The binder covers a helical face of a DinB family protein from Balneolaceae, where exposed leucines, alanines and tyrosines lie among charged and polar side chains. The starting design is a 63-residue minibinder that lays two helices against this face. All structures and binding effects described here come from computation rather than measurement.

Target sequence: MKDFEVTQEQVQSLVDDARYLEDEAEALTYLIEQVPYAEVPSGGMSILQKLALIDHAQHRYYRPLIEKIFANARPLKIQDIEHYRDSFDFPDDEKDVQKVLRKIIKHRAALLSLFDRIPLIDWEREVIDPENNSITLYQFARNMIQEERRLLKEIADLVLIYQNNKQANREANAKAKKRNNREE

Starting design: MTERERERAIKRPQIERVLADFAPRILNSSEDGAPPENMPPEELAKQLKIIAGAARVLALILA

Here is the predicted structure of the unmutated complex.
Amino acid sequence: MKDFEVTQEQVQSLVDDARYLEDEAEALTYLIEQVPYAEVPSGGMSILQKLALIDHAQHRYYRPLIEKIFANARPLKIQDIEHYRDSFDFPDDEKDVQKVLRKIIKHRAALLSLFDRIPLIDWEREVIDPENNSITLYQFARNMIQEERRLLKEIADLVLIYQNNKQANREANAKAKKRNNREE
Amino acid sequence: MTERERERAIKRPQIERVLADFAPRILNSSEDGAPPENMPPEELAKQLKIIAGAARVLALILA
């Protein structure tokens, strides 16, 4: 059986990885100003909805559960808890992507403050995952990072598609204008 | 060449173009309207962090 030991180097790496979102969300405030971030692609979610889901996961699921682990002697059993995707209810009237990004930054700072308060030994606390396997609190927090990186990749893919479409439209318009001037 | 490798080869120049357009816009958007050469070191560092954050987000596409 593998040792569930969690090292200070692992915790520092986790904190560093978690902190990247602050800078990335700040960058996104500028990257998405020019794109249709509320547009829902067929069979999917908009950039806005994905950002709201990232925030929902950290603020309404991971942070409260991590705090609960400290309050209880018994392991947290994930299978007894509604998954954050199932509890996610994005308001139909929410249009302000910049407000969502500010919430992401604010709530990530709160999560990082919580991480700083967790003693090294407590990162080894047991969590029971949905498959009934024992994992550490460290691995539970790592799962959050992995899930949000997947959502960020989806957002980045959409940003690239929309930015590329915008450039293609600018080139087509410039070509059409040049042709019209020549025909005068 | 795999399908994934072909997608990365197509997307890499698109990512580079987006960053090449993005970085000057950030560097030219001084809080006081100051040109980049006169920008306070702390403001320049903030703008470089924003540019690095954008690169990190877009680099996820290549992962």

From the binder's first helix, K11, Q14 and I15 gather around target L160, while F22 and I26 meet target Y30. Along the second helix, I50, A54, V57, L60 and I61 run from target Y30 and L31 across to L152, A156 and L160. The starting design serves as the current lead until a variant surpasses it.

Trial 1 changes R to Q at position 17, I to Y at 26 and L to D at 60. Built from the current lead, this variant is predicted to be much the weaker binder. It has no reliable modelled placement, so its new contacts are unknown. Binder L60 had rested against target R149, L152 and K153. Aspartate might seem to suit the basic residues, but it gives up nonpolar contact with the leucine, a plausible cost alongside the loss of R17's salt bridge to target E171.

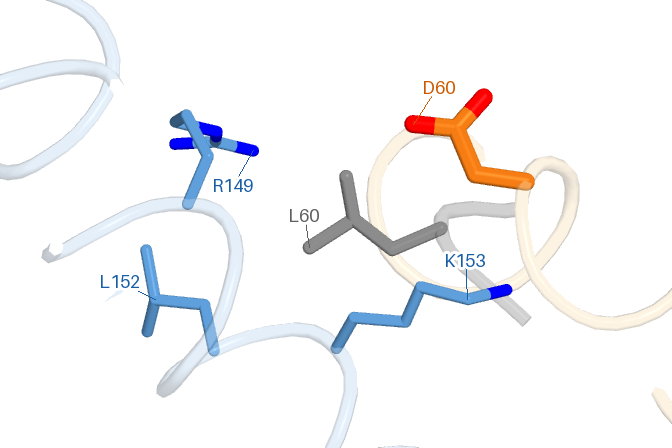
L to D at position 60 beside target R149, L152 and K153, with the old side chain gray, the new one orange and target residues blue. Dashes in these pictures mark polar contacts in a single prediction; the discussion ignores those that don't recur across predictions.

In trial 2, R to T at position 17, F to W at 22 and R to K at 56 render the binder far less potent in the prediction. Tryptophan keeps the phenylalanine's contacts with target Y30 and L31. The short threonine, however, loses target Q167 and E171, and lysine retains target Y20 but not E24. The arginines' reach may matter, though their effects cannot be separated from the larger ring's.

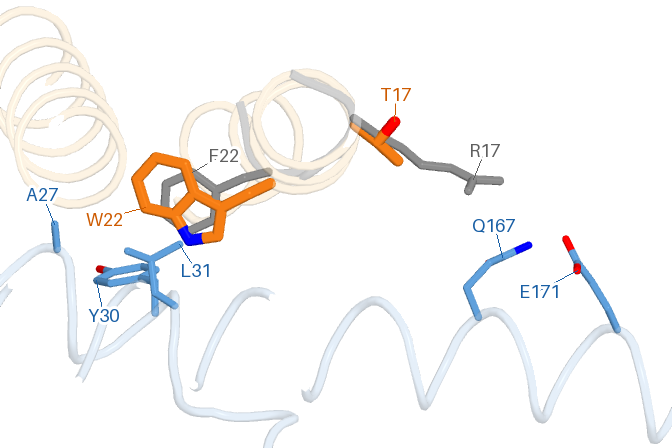
F to W at position 22 and R to T at 17, with target A27, Y30, L31, Q167 and E171.

Following R to S at position 17 and G to I at 53 in trial 3, the complex shows impaired predicted binding. Isoleucine presses against target D23, E24 and A27, which glycine only grazed. Binder L58 gains target L31, but L60 loses target R149, and serine 17 finds no lasting partner. Added contact need not help, perhaps because here it puts hydrocarbon against carboxylates that prefer water.

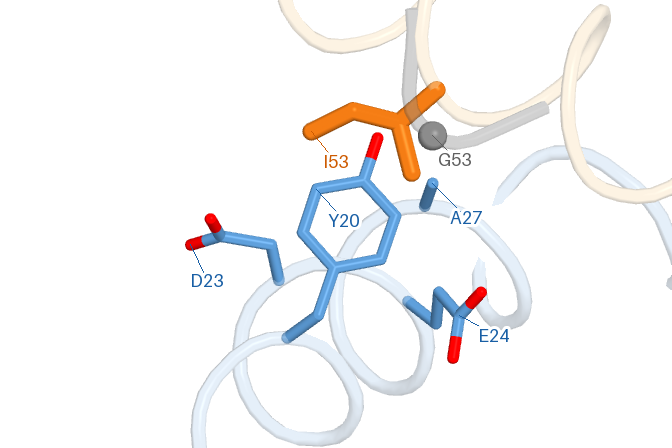
G to I at position 53, with target Y20, D23, E24 and A27.

Trial 4 introduces N to R at position 28, K to R at 46 and A to R at 52. This variant is predicted to bind more strongly and becomes the current lead, carrying all three substitutions forward. Where lysine 46 only brushed target E26, arginine forms a salt bridge with it and a hydrogen bond to target Y30, as its broad guanidinium group allows. Positions 28 and 52 make no consistent target contact before or after. Position 46 thus offers the visible explanation, although it is not tested alone.

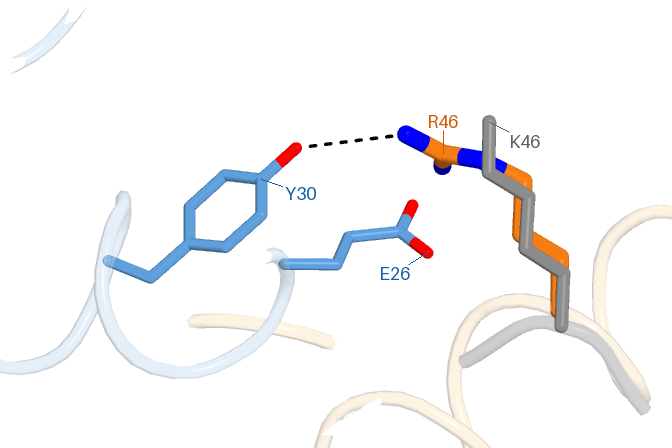
K to R at position 46, with target E26 and Y30.

In trial 5, K to Y at position 11, R to Y at 46 and A to E at 54 make the binder much less potent by prediction. No dependable binding arrangement emerges. Tyrosine cannot reproduce R46's salt bridge to target E26, and it also replaces the lysine lying along target L160. Glutamate would bring charge to where alanine meets the nonpolar target L31, another possible penalty.

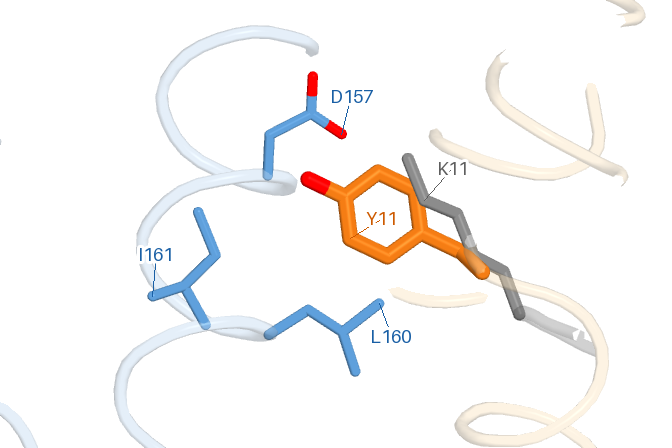
K to Y at position 11, with target D157, L160 and I161.

After V to L at position 18, I to Y at 26 and I to W at 50 in trial 6, modelled binding is impaired. Leucine still touches target Q163, tryptophan still meets target E26 and Y30, and binder R56 gains a salt bridge to target E24. Tyrosine 26, though, loses the isoleucine's contact with target Y30. The larger side chains acquire no new partners, suggesting that bulk alone offers little here.

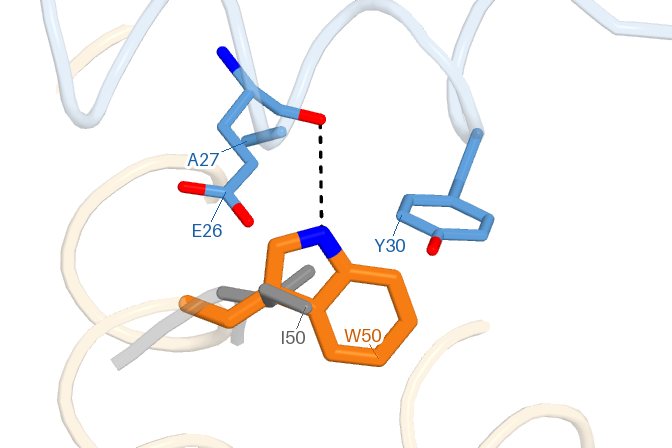
I to W at position 50, with target E26, A27 and Y30.

Trial 7 makes F to Y at position 22 and R to I at 56. Against the current lead, the variant is expected to be a far weaker binder. The model cannot place it with confidence. Tyrosine adds a hydroxyl to the ring that sat against target Y30 and L31, while isoleucine removes the long, positive side chain beside target Y20 and E24. Either could upset the fit.

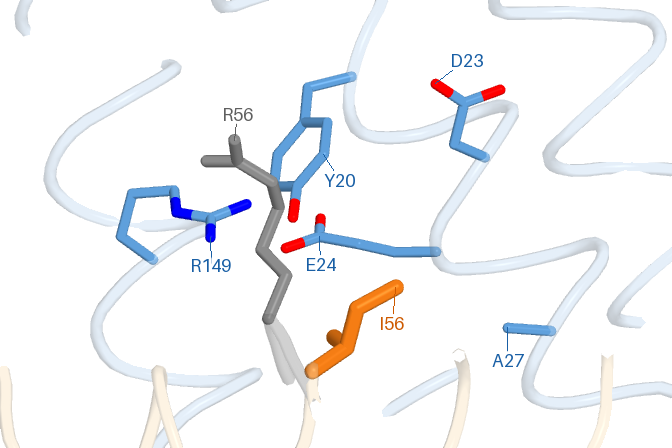
R to I at position 56, with target Y20, D23, E24, A27 and R149.

In trial 8, K to F at position 11, Q to M at 14 and A to G at 54 sharply reduce the binder's predicted potency. Phenylalanine fails to hold the lysine's contact with target L160. Methionine keeps L160 but loses the glutamine's contact and hydrogen bond with target N164. Glycine leaves target L31, scarcely reaches target A27, and may also loosen the binder's helix.

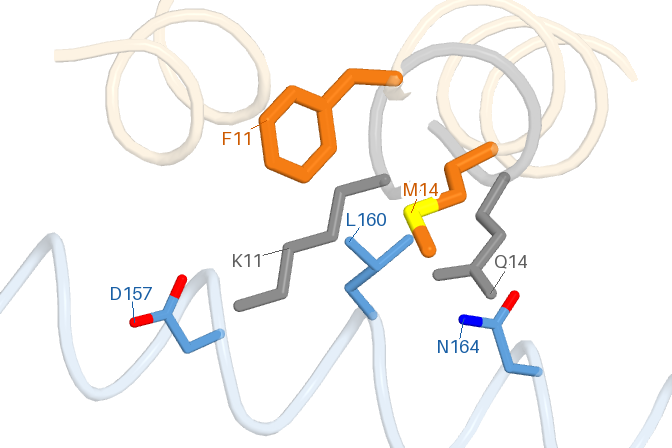
Q to M at position 14 and K to F at 11, with target D157, L160 and N164.

Following I to F at position 15, F to E at 22 and I to W at 61 in trial 9, the complex shows severely impaired computed binding. Its geometry is left unresolved. Both isoleucines had touched target L160, with I61 also meeting A156 and D157, and aromatic rings may crowd this shared site. Glutamate meanwhile removes the nonpolar cover over target Y30 and L31.

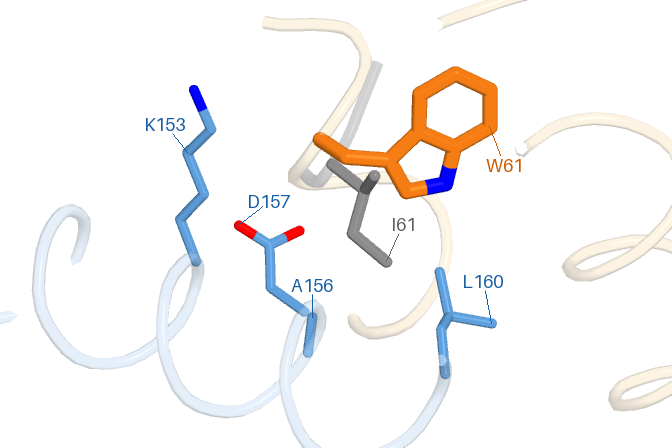
I to W at position 61, with target K153, A156, D157 and L160.

Trial 10 combines R to A at position 46, A to Y at 54 and I to R at 61. The variant is predicted to be much weaker than the current lead, and it has no trustworthy placement. Alanine cannot bond to target E26 or Y30, and tyrosine needs far more room beside target L31. Arginine could in principle pair with target D157, but would put charge against A156 and L160.

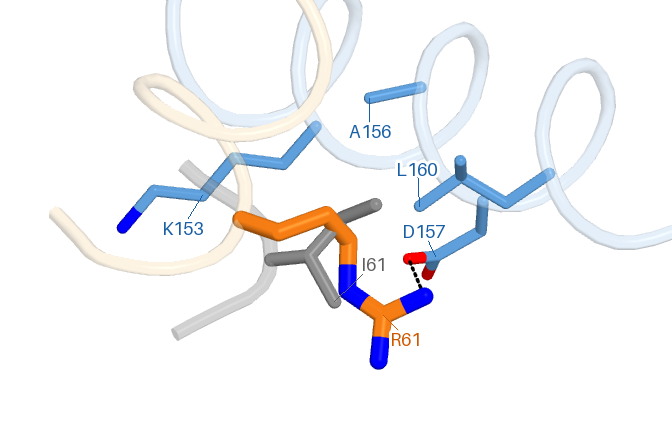
I to R at position 61, with target K153, A156, D157 and L160.

In trial 11, K to R at position 49, A to F at 54 and L to K at 60 leave the binder far less potent in the model. Yet salt bridges are gained: arginine 49 keeps target D23 and adds E26, while lysine 60 and binder R56 pair with target E24. Lysine 60 still touches target L152 and K153, but brings its positive charge near R149. Phenylalanine stays against target L31, while binder V57 loses target L28. Repulsion and disturbed packing may outweigh the new pairs.

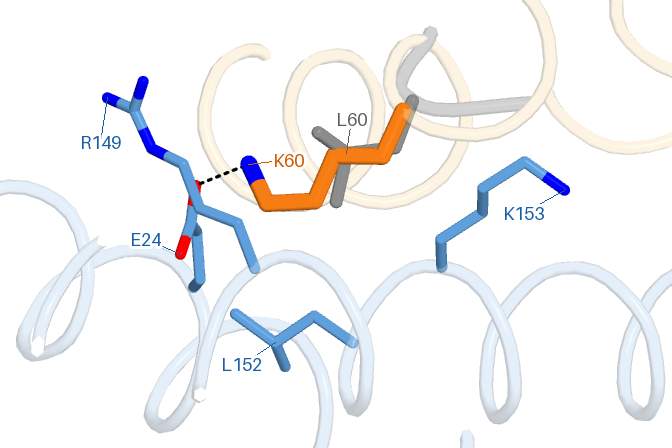
L to K at position 60, with target E24, R149, L152 and K153.

Following D to E at position 21 and D to S at 32 in trial 12, the complex shows improved predicted binding. Both substitutions are kept in the current lead. Aspartate 21 had no regular partner, whereas glutamate, one methylene longer, forms a salt bridge with target R170. That reach probably helps, although loop position 32, which engages the target in neither form, could contribute indirectly.

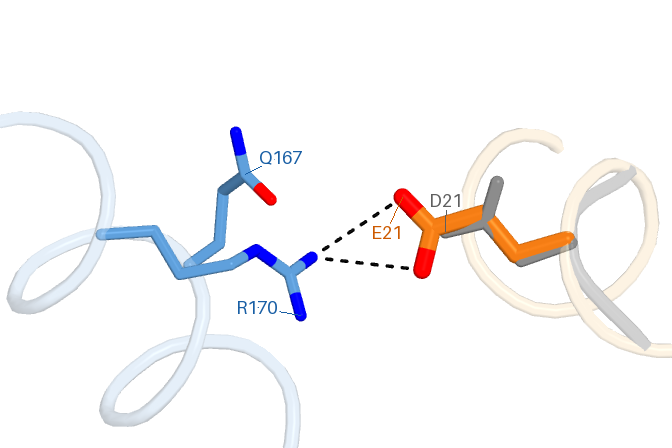
D to E at position 21, with target Q167 and R170.

Trial 13 changes K to Y at position 49 and G to W at 53. Built from the current lead, the variant is predicted to bind far more weakly. No convincing complex is modelled. Tyrosine forfeits the lysine's salt bridge to target D23, and tryptophan must fit where glycine skims target D23, E24 and A27. Together with the earlier isoleucine variant, this suggests little useful room at position 53.

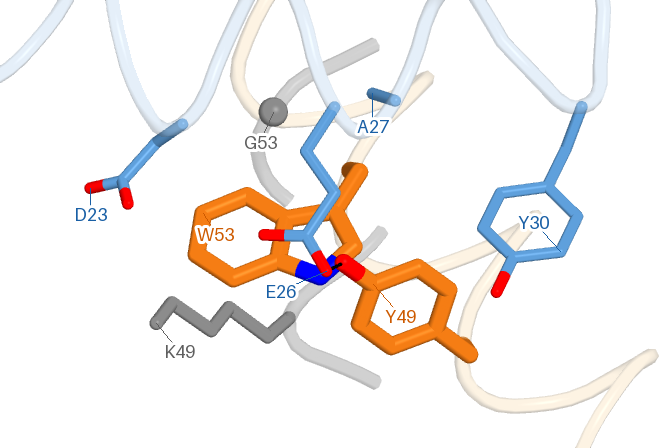
G to W at position 53 and K to Y at 49, with target D23, E26, A27 and Y30.

In trial 14, K to Y at position 11 and I to L at 50 lower the binder's expected potency. Leucine retains target Y30 and adds E26. Tyrosine stays on target L160 but loses the lysine's salt bridge to D157, while binder Q14 and R17 lose their packing against target N164 and Q167, respectively. These losses point toward the first helix as the likelier source.

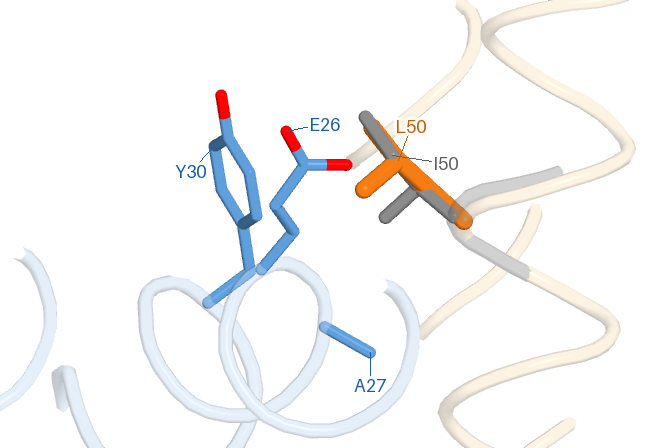
I to L at position 50, with target E26, A27 and Y30.

With Q to T at position 14, E to L at 21 and L to D at 60 in trial 15, predicted binding is greatly impaired. The binder's position becomes uncertain. Threonine is probably too short to preserve the hydrogen bond to target N164, leucine cannot form a salt bridge with target R170, and aspartate again replaces a nonpolar partner of target L152.

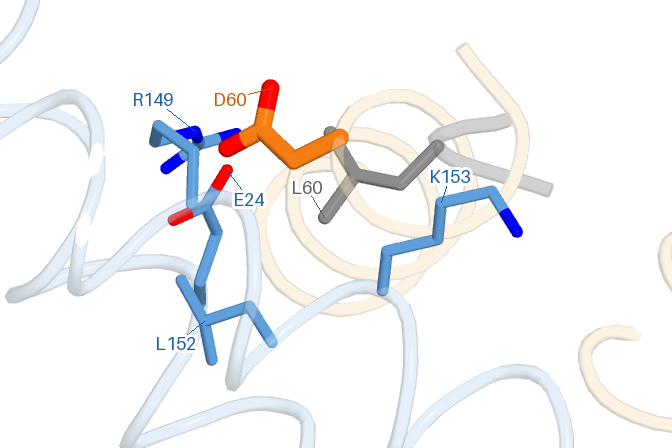
L to D at position 60 with target E24, R149, L152 and K153, the variant laid onto the earlier design's pose.

Trial 16 makes R to H at position 25, I to V at 26 and I to V at 61. This variant is computed to be weaker than the current lead. The valines keep the isoleucines' partners, target Y30 for position 26 and target A156, D157 and L160 for position 61, though with less nonpolar surface. Histidine reduces the arginine's salt bridge with target E33 to a hydrogen bond and loses its bond to the Y30 backbone. Binder K11 also loses its bridge to target D157, so several small losses may be accumulating.

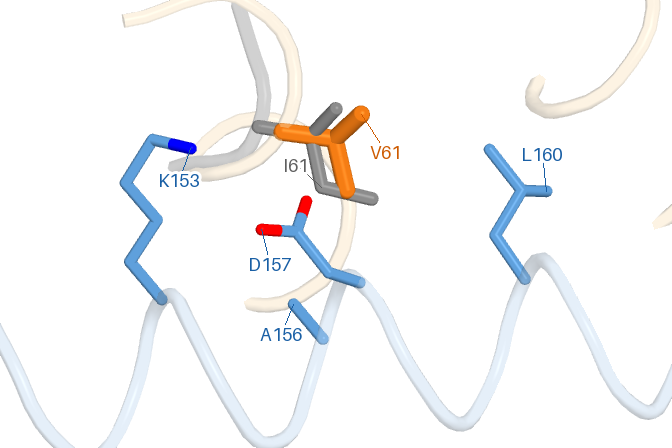
I to V at position 61, with target K153, A156, D157 and L160.

In trial 17, R to Q at position 17, I to L at 26 and A to S at 54 render the binder less potent by prediction. Leucine and serine keep target Y30 and L31, respectively, though serine sets a hydroxyl against a nonpolar partner. Glutamine loses the arginine's hydrogen bond to target N164 and its contact with Q167. Binder R25 gains target Q34 but releases the Y30 backbone. The thinner hydrogen bonding may account for the decline.

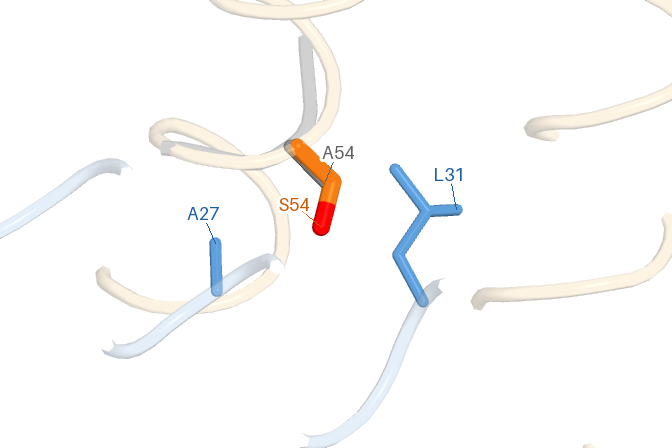
A to S at position 54, with target A27 and L31.

Following Q to Y at position 14, E to H at 21 and F to R at 22 in trial 18, the complex shows impaired modelled binding. Tyrosine touches target L160 and N164 without the glutamine's hydrogen bond, and histidine trades the target R170 salt bridge for contact with Q167. Arginine 22 keeps target L31, bonds to the Y30 backbone and pairs with E33, but approaches the positive K166. Binder R25 and S29 gain contacts around target Y30, yet R25 loses its backbone bond there and K11 leaves target L160. The new polar network apparently fails to repay what it replaces.

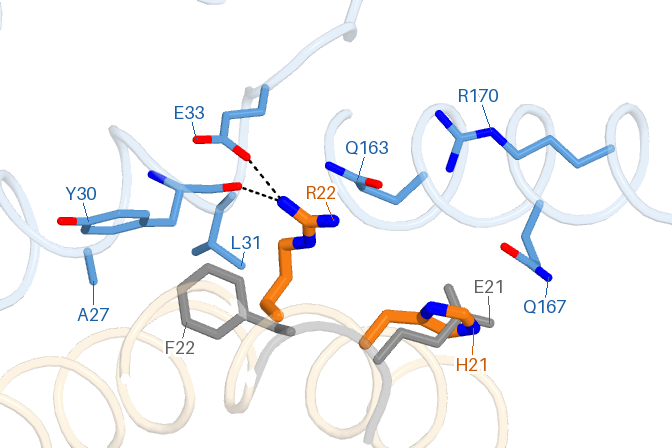
F to R at position 22 and E to H at 21, with target A27, Y30, L31, E33, Q163, Q167 and R170.

The best design overall comes from trial 12. It carries D to E at position 21, N to R at 28, D to S at 32, K to R at 46 and A to R at 52, and is predicted to bind better than the start, with a confidently modelled interface. The R46 bonds seen in trial 4 are not among its steady contacts, which leaves that residue's role less certain.

Final design: MTERERERAIKRPQIERVLAEFAPRILRSSESGAPPENMPPEELARQLKIIRGAARVLALILA

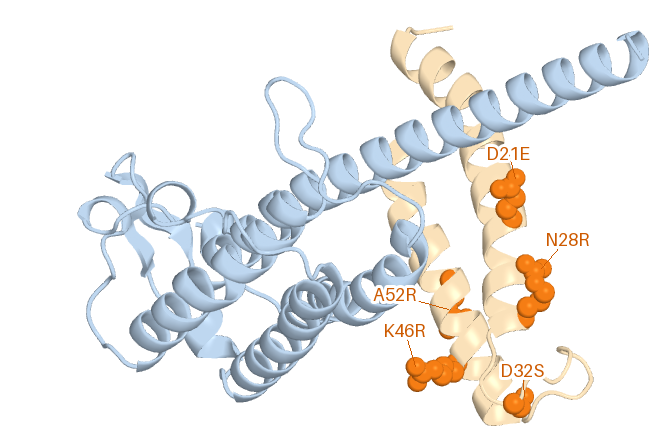
The whole final complex, with the target pale blue, the binder pale orange and side chains that differ from the start as orange spheres.

Because substitutions come in groups, the preferences at individual positions remain inferences. The predictions favor a closely fitted nonpolar center: binder F22, I26 and I50 around target Y30; A54, V57 and L58 against target L31; L60 against target L152; and I15 and I61 against target L160. They also favor keeping glycine at 53 and alanine at 54.

Around that center, they favor long polar side chains that reach specific partners: binder K11 to target D157, Q14 and R17 to target N164, E21 to target R170, R25 to target E33 and the Y30 backbone, K49 to target D23, and R56 beside target Y20 and E24, with arginine at 46 a possible further help. They disfavor charge at binder positions 22, 54, 60 and 61, large rings in place of small or aliphatic residues, and shortening the arginines at the rim, even when the variant gains contacts elsewhere.